The site on this SapC family protein from Alteromonadaceae poses a problem of mixed chemistry. Hydrophobic side chains lie among charged ones and exposed backbone, so a binder has to cover the greasy surface without leaving buried polar groups short of partners. The binder here is a 113-residue nanobody, and numbering runs sequentially along each chain. None of these designs has been made or tested; structures and outcomes alike are computed.

Target sequence: MNANYVALNADIHKNKKIKEITNFEHAKNFHIASITMDEFGMASTSYPIVFLRNEDKSVSAATILGLEPEQNLFIDDAGKWTVSYIPSIVRRYPFSLVRTSPDSEEMALCVNDDKSLINDKFGIDLFKSDGSPSAQVLKVQQFLAHIHNMQYRSKDFFQLLDNIGLFSEKALEFQQDGEAKSIGGFMVIDYEKLRSLSDEDFIKLRKVDSGLECIHIHLGSLNQMQNLVRLNTIKKAK

Starting nanobody: EVQLVESGGGVVQPGGSLRLSCVASRITLDGITMAWYRQTPGNQRDWLATIYEFGWTSYADSVKGRFTVSRDNAKNTVYLQMNSLRPEDTALYYCRDYDFDYWGQGTLVTVSS

A model of the two together, with the target as the first chain:
Amino acid sequence: MNANYVALNADIHKNKKIKEITNFEHAKNFHIASITMDEFGMASTSYPIVFLRNEDKSVSAATILGLEPEQNLFIDDAGKWTVSYIPSIVRRYPFSLVRTSPDSEEMALCVNDDKSLINDKFGIDLFKSDGSPSAQVLKVQQFLAHIHNMQYRSKDFFQLLDNIGLFSEKALEFQQDGEAKSIGGFMVIDYEKLRSLSDEDFIKLRKVDSGLECIHIHLGSLNQMQNLVRLNTIKKAK
Amino acid sequence: EVQLVESGGGVVQPGGSLRLSCVASRITLDGITMAWYRQTPGNQRDWLATIYEFGWTSYADSVKGRFTVSRDNAKNTVYLQMNSLRPEDTALYYCRDYDFDYWGQGTLVTVSS
Repeated sequence: MNANYVALNADIHKNKKIKEITNFEHAKNFHIASITMDEFGMASTSYPIVFLRNEDKSVSAATILGLEPEQNLFIDDAGKWTVSYIPSIVRRYPFSLVRTSPDSEEMALCVNDDKSLINDKFGIDLFKSDGSPSAQVLKVQQFLAHIHNMQYRSKDFFQLLDNIGLFSEKALEFQQDGEAKSIGGFMVIDYEKLRSLSDEDFIKLRKVDSGLECIHIHLGSLNQMQNLVRLNTIKKAK
Repeated sequence: EVQLVESGGGVVQPGGSLRLSCVASRITLDGITMAWYRQTPGNQRDWLATIYEFGWTSYADSVKGRFTVSRDNAKNTVYLQMNSLRPEDTALYYCRDYDFDYWGQGTLVTVSS
């Protein structure tokens, strides 16, 4: 899918409308999707939640969407997402907030204005007749601002987990075509390390709003690995 | 329109190193997942490495340990550091924007003695 990613602009998009997104082909190659703390509850209903060490040594949380690079097991042949919760970074499509420059804190609202999504006839107006943003665009801006804020808050919490030494590296093992395979490159919270925390370090976790909840949701979410293996077996049998 | 431009290709002996660059115009790469691919004549493009918008990286088995993808948001650039190059690495190398599926024009890497 070729993108026409442009800043949302009243002069260009004044008479344009947006259709509801029901096709997620843009995410078909996403092997993982990053999530924020407020997504853990809903994400755990369908996905394993893991932690990832980035190249700059910071830590992120992510859902596992596939067992191989470039695989997403949650998109069917028609491009539909097959479970009820869709990670926010997938759901934001066709919109994104992008820094106006690398050194700026100013953000621009950008859109893929492909004609199958942004059109003259169907959907909800992007702008009012006076050139101001529509109610829909304002809701999108609020949604994207919320994601951005939660990314900052989540980064601080994941750094706390790292600083007190809670992570262990984990490879997930499975059978495919009679061969043992694994996926790695992620971390989980180590239950023994959690149980052996000093009182001082444990209190640091308790003081983070929803911090203990996210830890236990993450641990429980690892049971969703069986769902990934089942979905992969189904896709391989075709 | 978004434009991705690869550079840094060239001729190198086996065992050598090259660093490829992918520079974007009209949009910052901050917040965008980027990947590197390569293509030999008559073949489909092979995935090599991905750097996700939050900075996590993933590699194809054929290049793991030899190639490193990185991002410099201040220069609006994604890099592919290629070490211990082999004749089999000879190909046209492309960067790709995952979010919007845009591709660069490619840069040629030739590994020969």

At the start, CDR1 lies against the target's Y5, R92, V98 and R99, and CDR2 covers the target strands carrying I32, S34 and L52. CDR3 forms salt bridges with the target's E70 and R92. Each trial modifies the template, meaning the best design so far, and is compared with it.

The first trial is T28Q in CDR1, and our model suggests that it greatly hinders recognition of the target. The binder's T28 rests against target V98, whereas the glutamine variant cannot be placed reliably. A longer, more flexible polar side chain may fit poorly where the compact threonine sits.

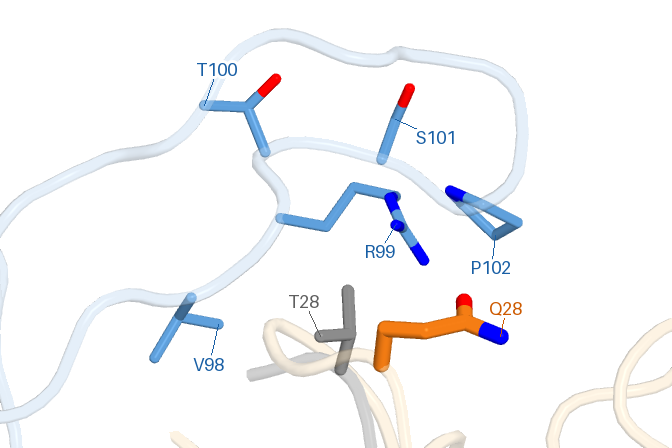
T28Q near target V98, R99 and S101, with the old side chain in gray, the new one in orange and target residues in blue. In every panel, a dashed line is a polar contact in that particular model; the description keeps to bonds found in a majority of the models.

The second trial combines I27F, Y52F and W56F, which on this prediction would make binding much weaker. In the template, I27 touches target Y5, Y52 hydrogen-bonds to the backbone of target H31, and W56 covers target H31, I32 and L52. The variant finds no convincing orientation. Phenylalanine lacks the hydroxyl of Y52, which is a plausible cost, but any of the replacements could be responsible.

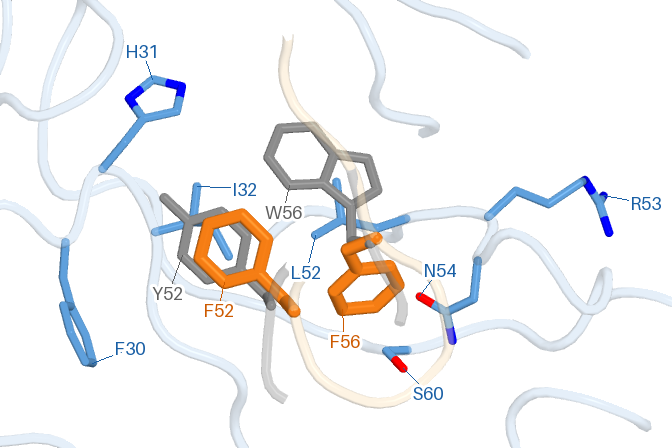
W56F and Y52F overlaid on the template's pose, near target H31, I32 and L52.

Next come R96K and F100Q in CDR3, and our model estimates that they sharply diminish binding. The binder's R96 links target N29 and E70, while its F100 lies against target A3, Y5 and N112. Lysine keeps the charge but not arginine's hydrogen-bonding geometry, and glutamine gives up the ring. Without a dependable structure for the variant, either loss remains a candidate.

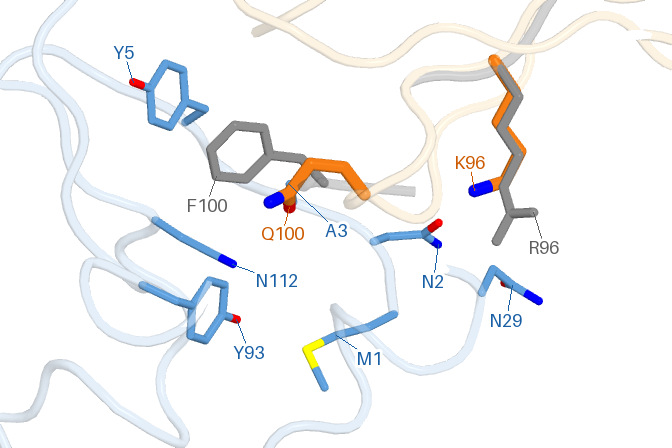
F100Q and R96K overlaid on the template's pose, near target Y5, N29 and N112.

The binder bearing D99F is predicted to stick to the target far better than the template. The aspartate's salt bridge to target R92 gives way to a ring nestled against target Y93, P94, F95 and N112, and the residue's backbone hydrogen-bonds to that same asparagine. The binder also shifts, bringing its T33 onto target F30 and trading the R96 salt bridge to target E70 for a hydrogen bond from W47. Covering this largely nonpolar patch appears to be worth more than the ion pairs lost. D99F enters the template.

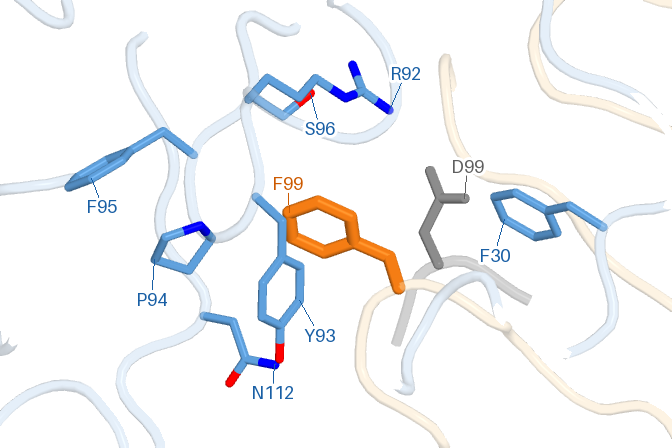
D99F with target R92, Y93, P94, F95 and N112.

Our model suggests that the next combination, R26P, Y52F and F99P, severely hinders recognition. The binder's R26 only grazes the target's N-terminal stretch, but its Y52 and F99 are well engaged, and the variant has no trustworthy placement. Proline at 99 removes both the aromatic ring and the backbone NH, and either proline could distort its loop. The Y52 hydroxyl is also missing again.

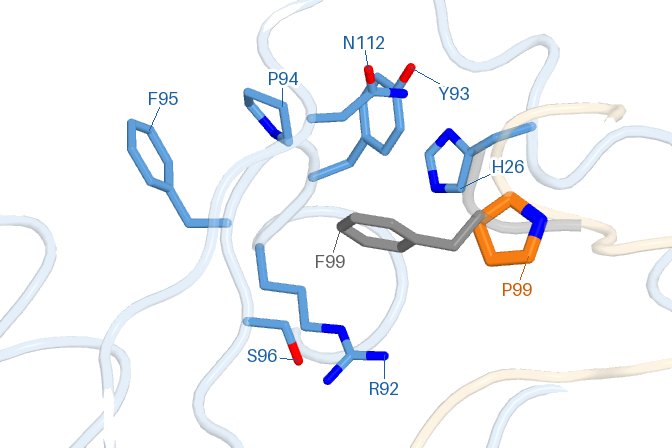
F99P overlaid on the template's pose, near target Y93, P94, F95 and N112.

The sixth trial pairs W56Y with F99M, which on this prediction would make binding stronger. The binder's Y56 keeps tryptophan's contacts with target I32 and L52, lets go of H31, and bonds through its backbone to target N54. Its M99 covers target Y93 through S96 and retains the backbone bond to N112, so a flexible hydrophobic side chain seems acceptable here. Meanwhile, binder T28 moves from target V98 to R99 and S101. Neither replacement can take sole credit, and both are carried forward.

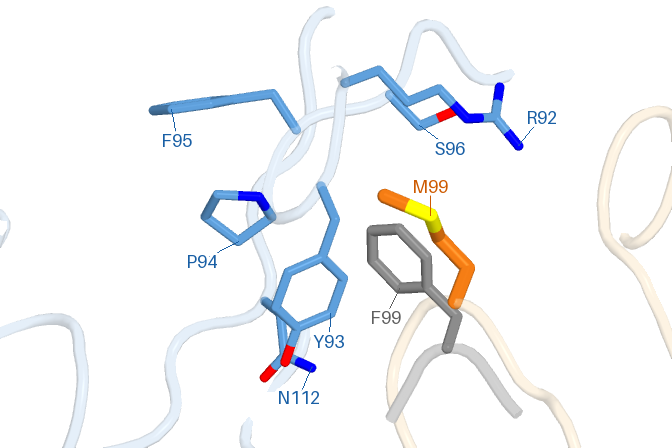
F99M with target Y93, P94, F95, S96 and N112.

Our model estimates that I32F, I51Y and M99F together boost binding. The binder's I32 has no consistent partner, but F32 reaches target S96 and V98. Likewise, its I51 only brushes target E55, whereas Y51 leans on that glutamate and hydrogen-bonds to it. The restored F99 spans target R92 through S96 as well as N112, although neighboring F100 loses some packing. The larger side chains probably fill unused space, but their shares cannot be separated. This design becomes the template.

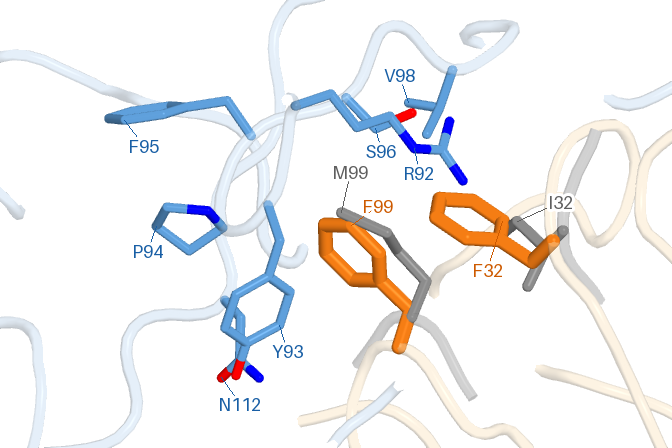
M99F and I32F with target R92 through S96, V98 and N112.

The binder bearing T50S is expected to stick about as well as the template. Threonine and serine both merely skim target E70, so the missing methyl group probably does little at the interface. A distant contact between binder R26 and target Y5 also lapses, at no evident cost. The template keeps T50.

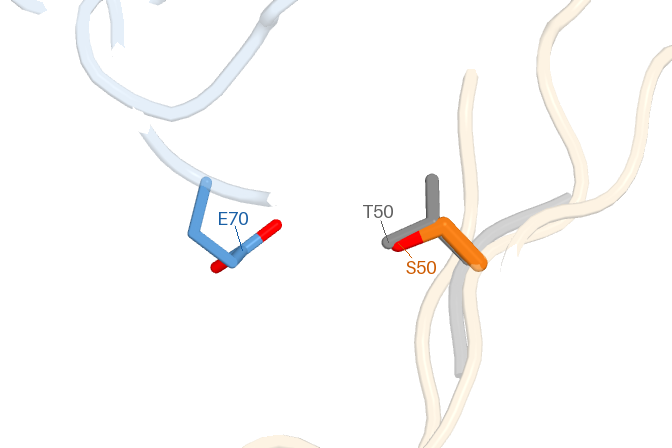
T50S beside target E70.

The ninth trial brings T28I, Y98L and F99N, and our model suggests that they strongly impair recognition. The binder settles in a different position. Its residue 28 leaves target M1, R99, S101 and P102 for V98, losing a hydrogen bond to the R99 backbone, and its residue 98 leaves target N29 and F30 for E70. Binder N99 abandons the patch around target P94 and touches F30 instead. The salt bridge from binder R96 to target E70 returns, but that from D30 to target R99 breaks. The result fits a preference for a hydrophobic residue at 99, though the other replacements may contribute.

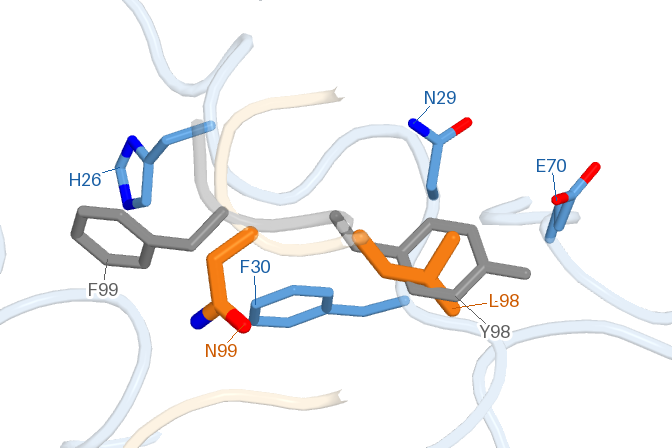
F99N and Y98L near target N29, F30 and E70, with the template overlaid on the variant's pose.

Then come F32W, T33R and F100H, which on this prediction would make binding far weaker. In the template, F32 meets target S96 and V98, T33 meets target F30, and F100 meets target V6 and N112. No reliable complex emerges for the variant. Extra bulk at 32, a long charged chain at 33 or a more polar ring at 100 could each spoil this packing.

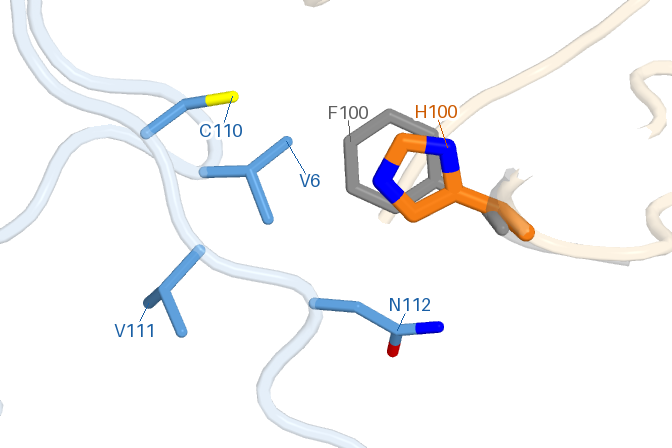
F100H overlaid on the template's pose, near target V6, C110, V111 and N112.

Our model estimates that Y52V alone greatly diminishes binding. The tyrosine lies across target F30, H31 and I32 and hydrogen-bonds to both the backbone and side chain of that histidine. With valine, the binder cannot be positioned with any assurance. Valine is probably too short to cover this surface, and it has no hydroxyl. This isolates the importance of Y52, without telling us how it divides between ring and hydroxyl.

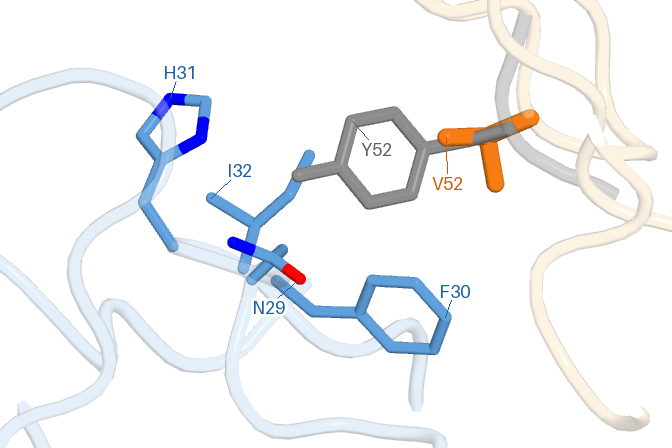
Y52V overlaid on the template's pose, near target F30, H31 and I32.

The binder bearing E53S and Y56K is predicted to stick far worse than the template. Its E53 normally hydrogen-bonds to target S34 and touches I89, while Y56 rests on target I32 and L52 and, in this template, bonds to the backbone of target G185. The variant's placement is uncertain. Serine may fall short of glutamate's partners, and lysine would bring a charge to a hydrophobic surface.

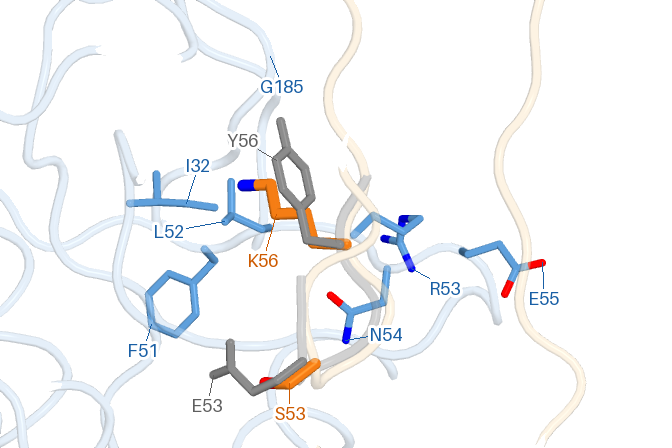
Y56K and E53S overlaid on the template's pose, near target I32, L52 and G185.

Our model suggests that R26S has essentially no effect on recognition. The arginine lies against target Y5, whereas serine makes only glancing contact with target V6. That packing therefore seems dispensable, in keeping with its harmless loss in the T50S trial. The template retains R26.

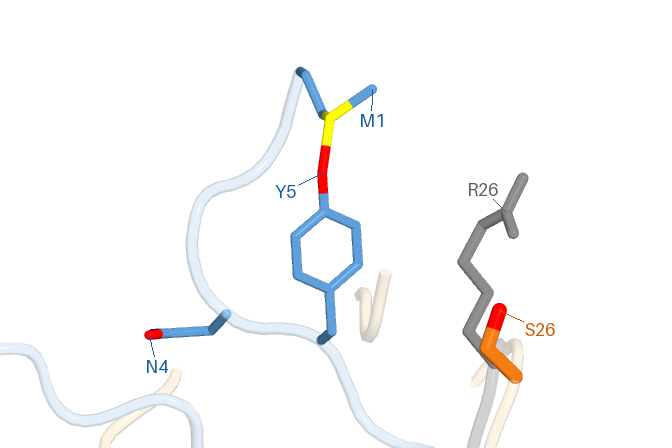
R26S with target M1, N4 and Y5.

The next trial joins Y52F, G55N and F99M, which on this prediction would weaken binding considerably. The binder's F52 still covers target F30, H31 and I32, but the hydrogen bonds to H31 are gone. Its N55 preserves glycine's backbone pairing with target E55 and adds contact with N54, while its M99 touches only target Y93. Since methionine at 99 belongs to an earlier improved design, it is unlikely to explain the drop alone. The lost hydroxyl is a reasonable suspect, as is strain from replacing a loop glycine.

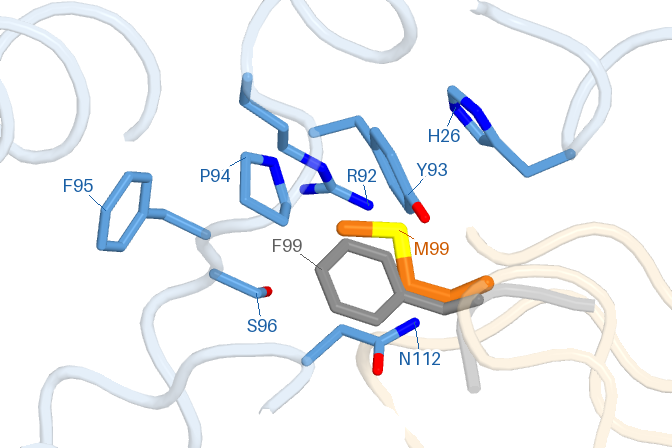
F99M with target R92, Y93, P94, F95 and N112.

Our model estimates that I27E with T57E steeply diminishes binding. The binder's I27 sits against target V98, its T57 lies just within reach of target E55, and the variant adopts no well-defined orientation. Glutamate at 27 would press a charge against a nonpolar side chain, and at 57 it could repel the target's carboxylate. Either or both may matter.

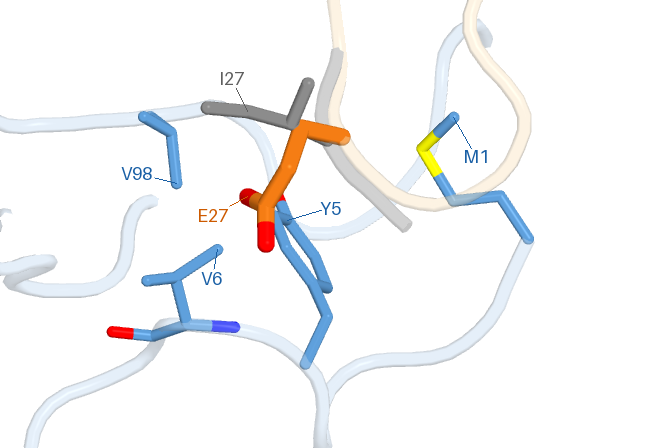
I27E overlaid on the template's pose, near target Y5, V6 and V98.

The best design overall is the one from the seventh trial, which differs from the start by I32F, I51Y, W56Y and D99F. It is predicted to bind far better than the starting nanobody, and its interface is modelled with confidence.

Final nanobody: EVQLVESGGGVVQPGGSLRLSCVASRITLDGFTMAWYRQTPGNQRDWLATYYEFGYTSYADSVKGRFTVSRDNAKNTVYLQMNSLRPEDTALYYCRDYFFDYWGQGTLVTVSS

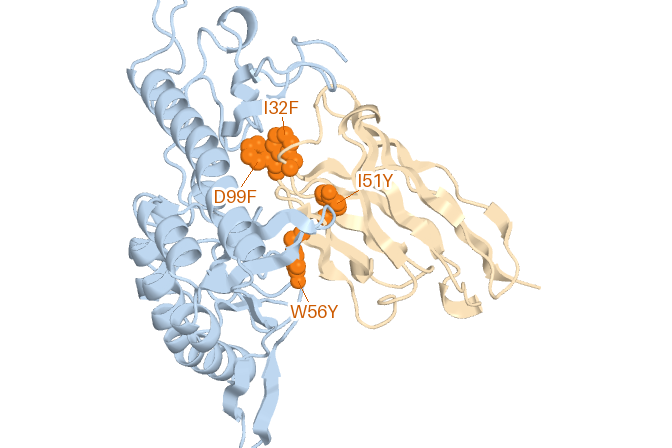
The whole final complex, with the target in pale blue, the binder in pale orange and the side chains that differ from the start as orange spheres.

The predictions favor, most clearly, a large hydrophobic side chain at binder position 99, covering the target patch around Y93, P94 and F95 while its backbone bonds to target N112. Phenylalanine has the best support, and methionine serves in one combination. They also favor tyrosine at 52, which both packs against and hydrogen-bonds to target H31, and threonine over glutamine at 28. On the evidence of combined replacements, the binder does well with phenylalanine at 32 and tyrosines at 51 and 56, while keeping I27, E53, Y98 and F100. Positions 26 and 50 accept serine without benefit.

The things to avoid, by these predictions, are a small polar residue or proline at 99, loss of the tyrosine at 52, new charges against the hydrophobic surfaces facing 27, 33 and 56, and an acid beside target E55, although several of these are seen only alongside other replacements. This target appears to want its nonpolar patches covered by hydrophobic, mostly aromatic side chains, with hydrogen bonds supplied to the polar groups at their edges.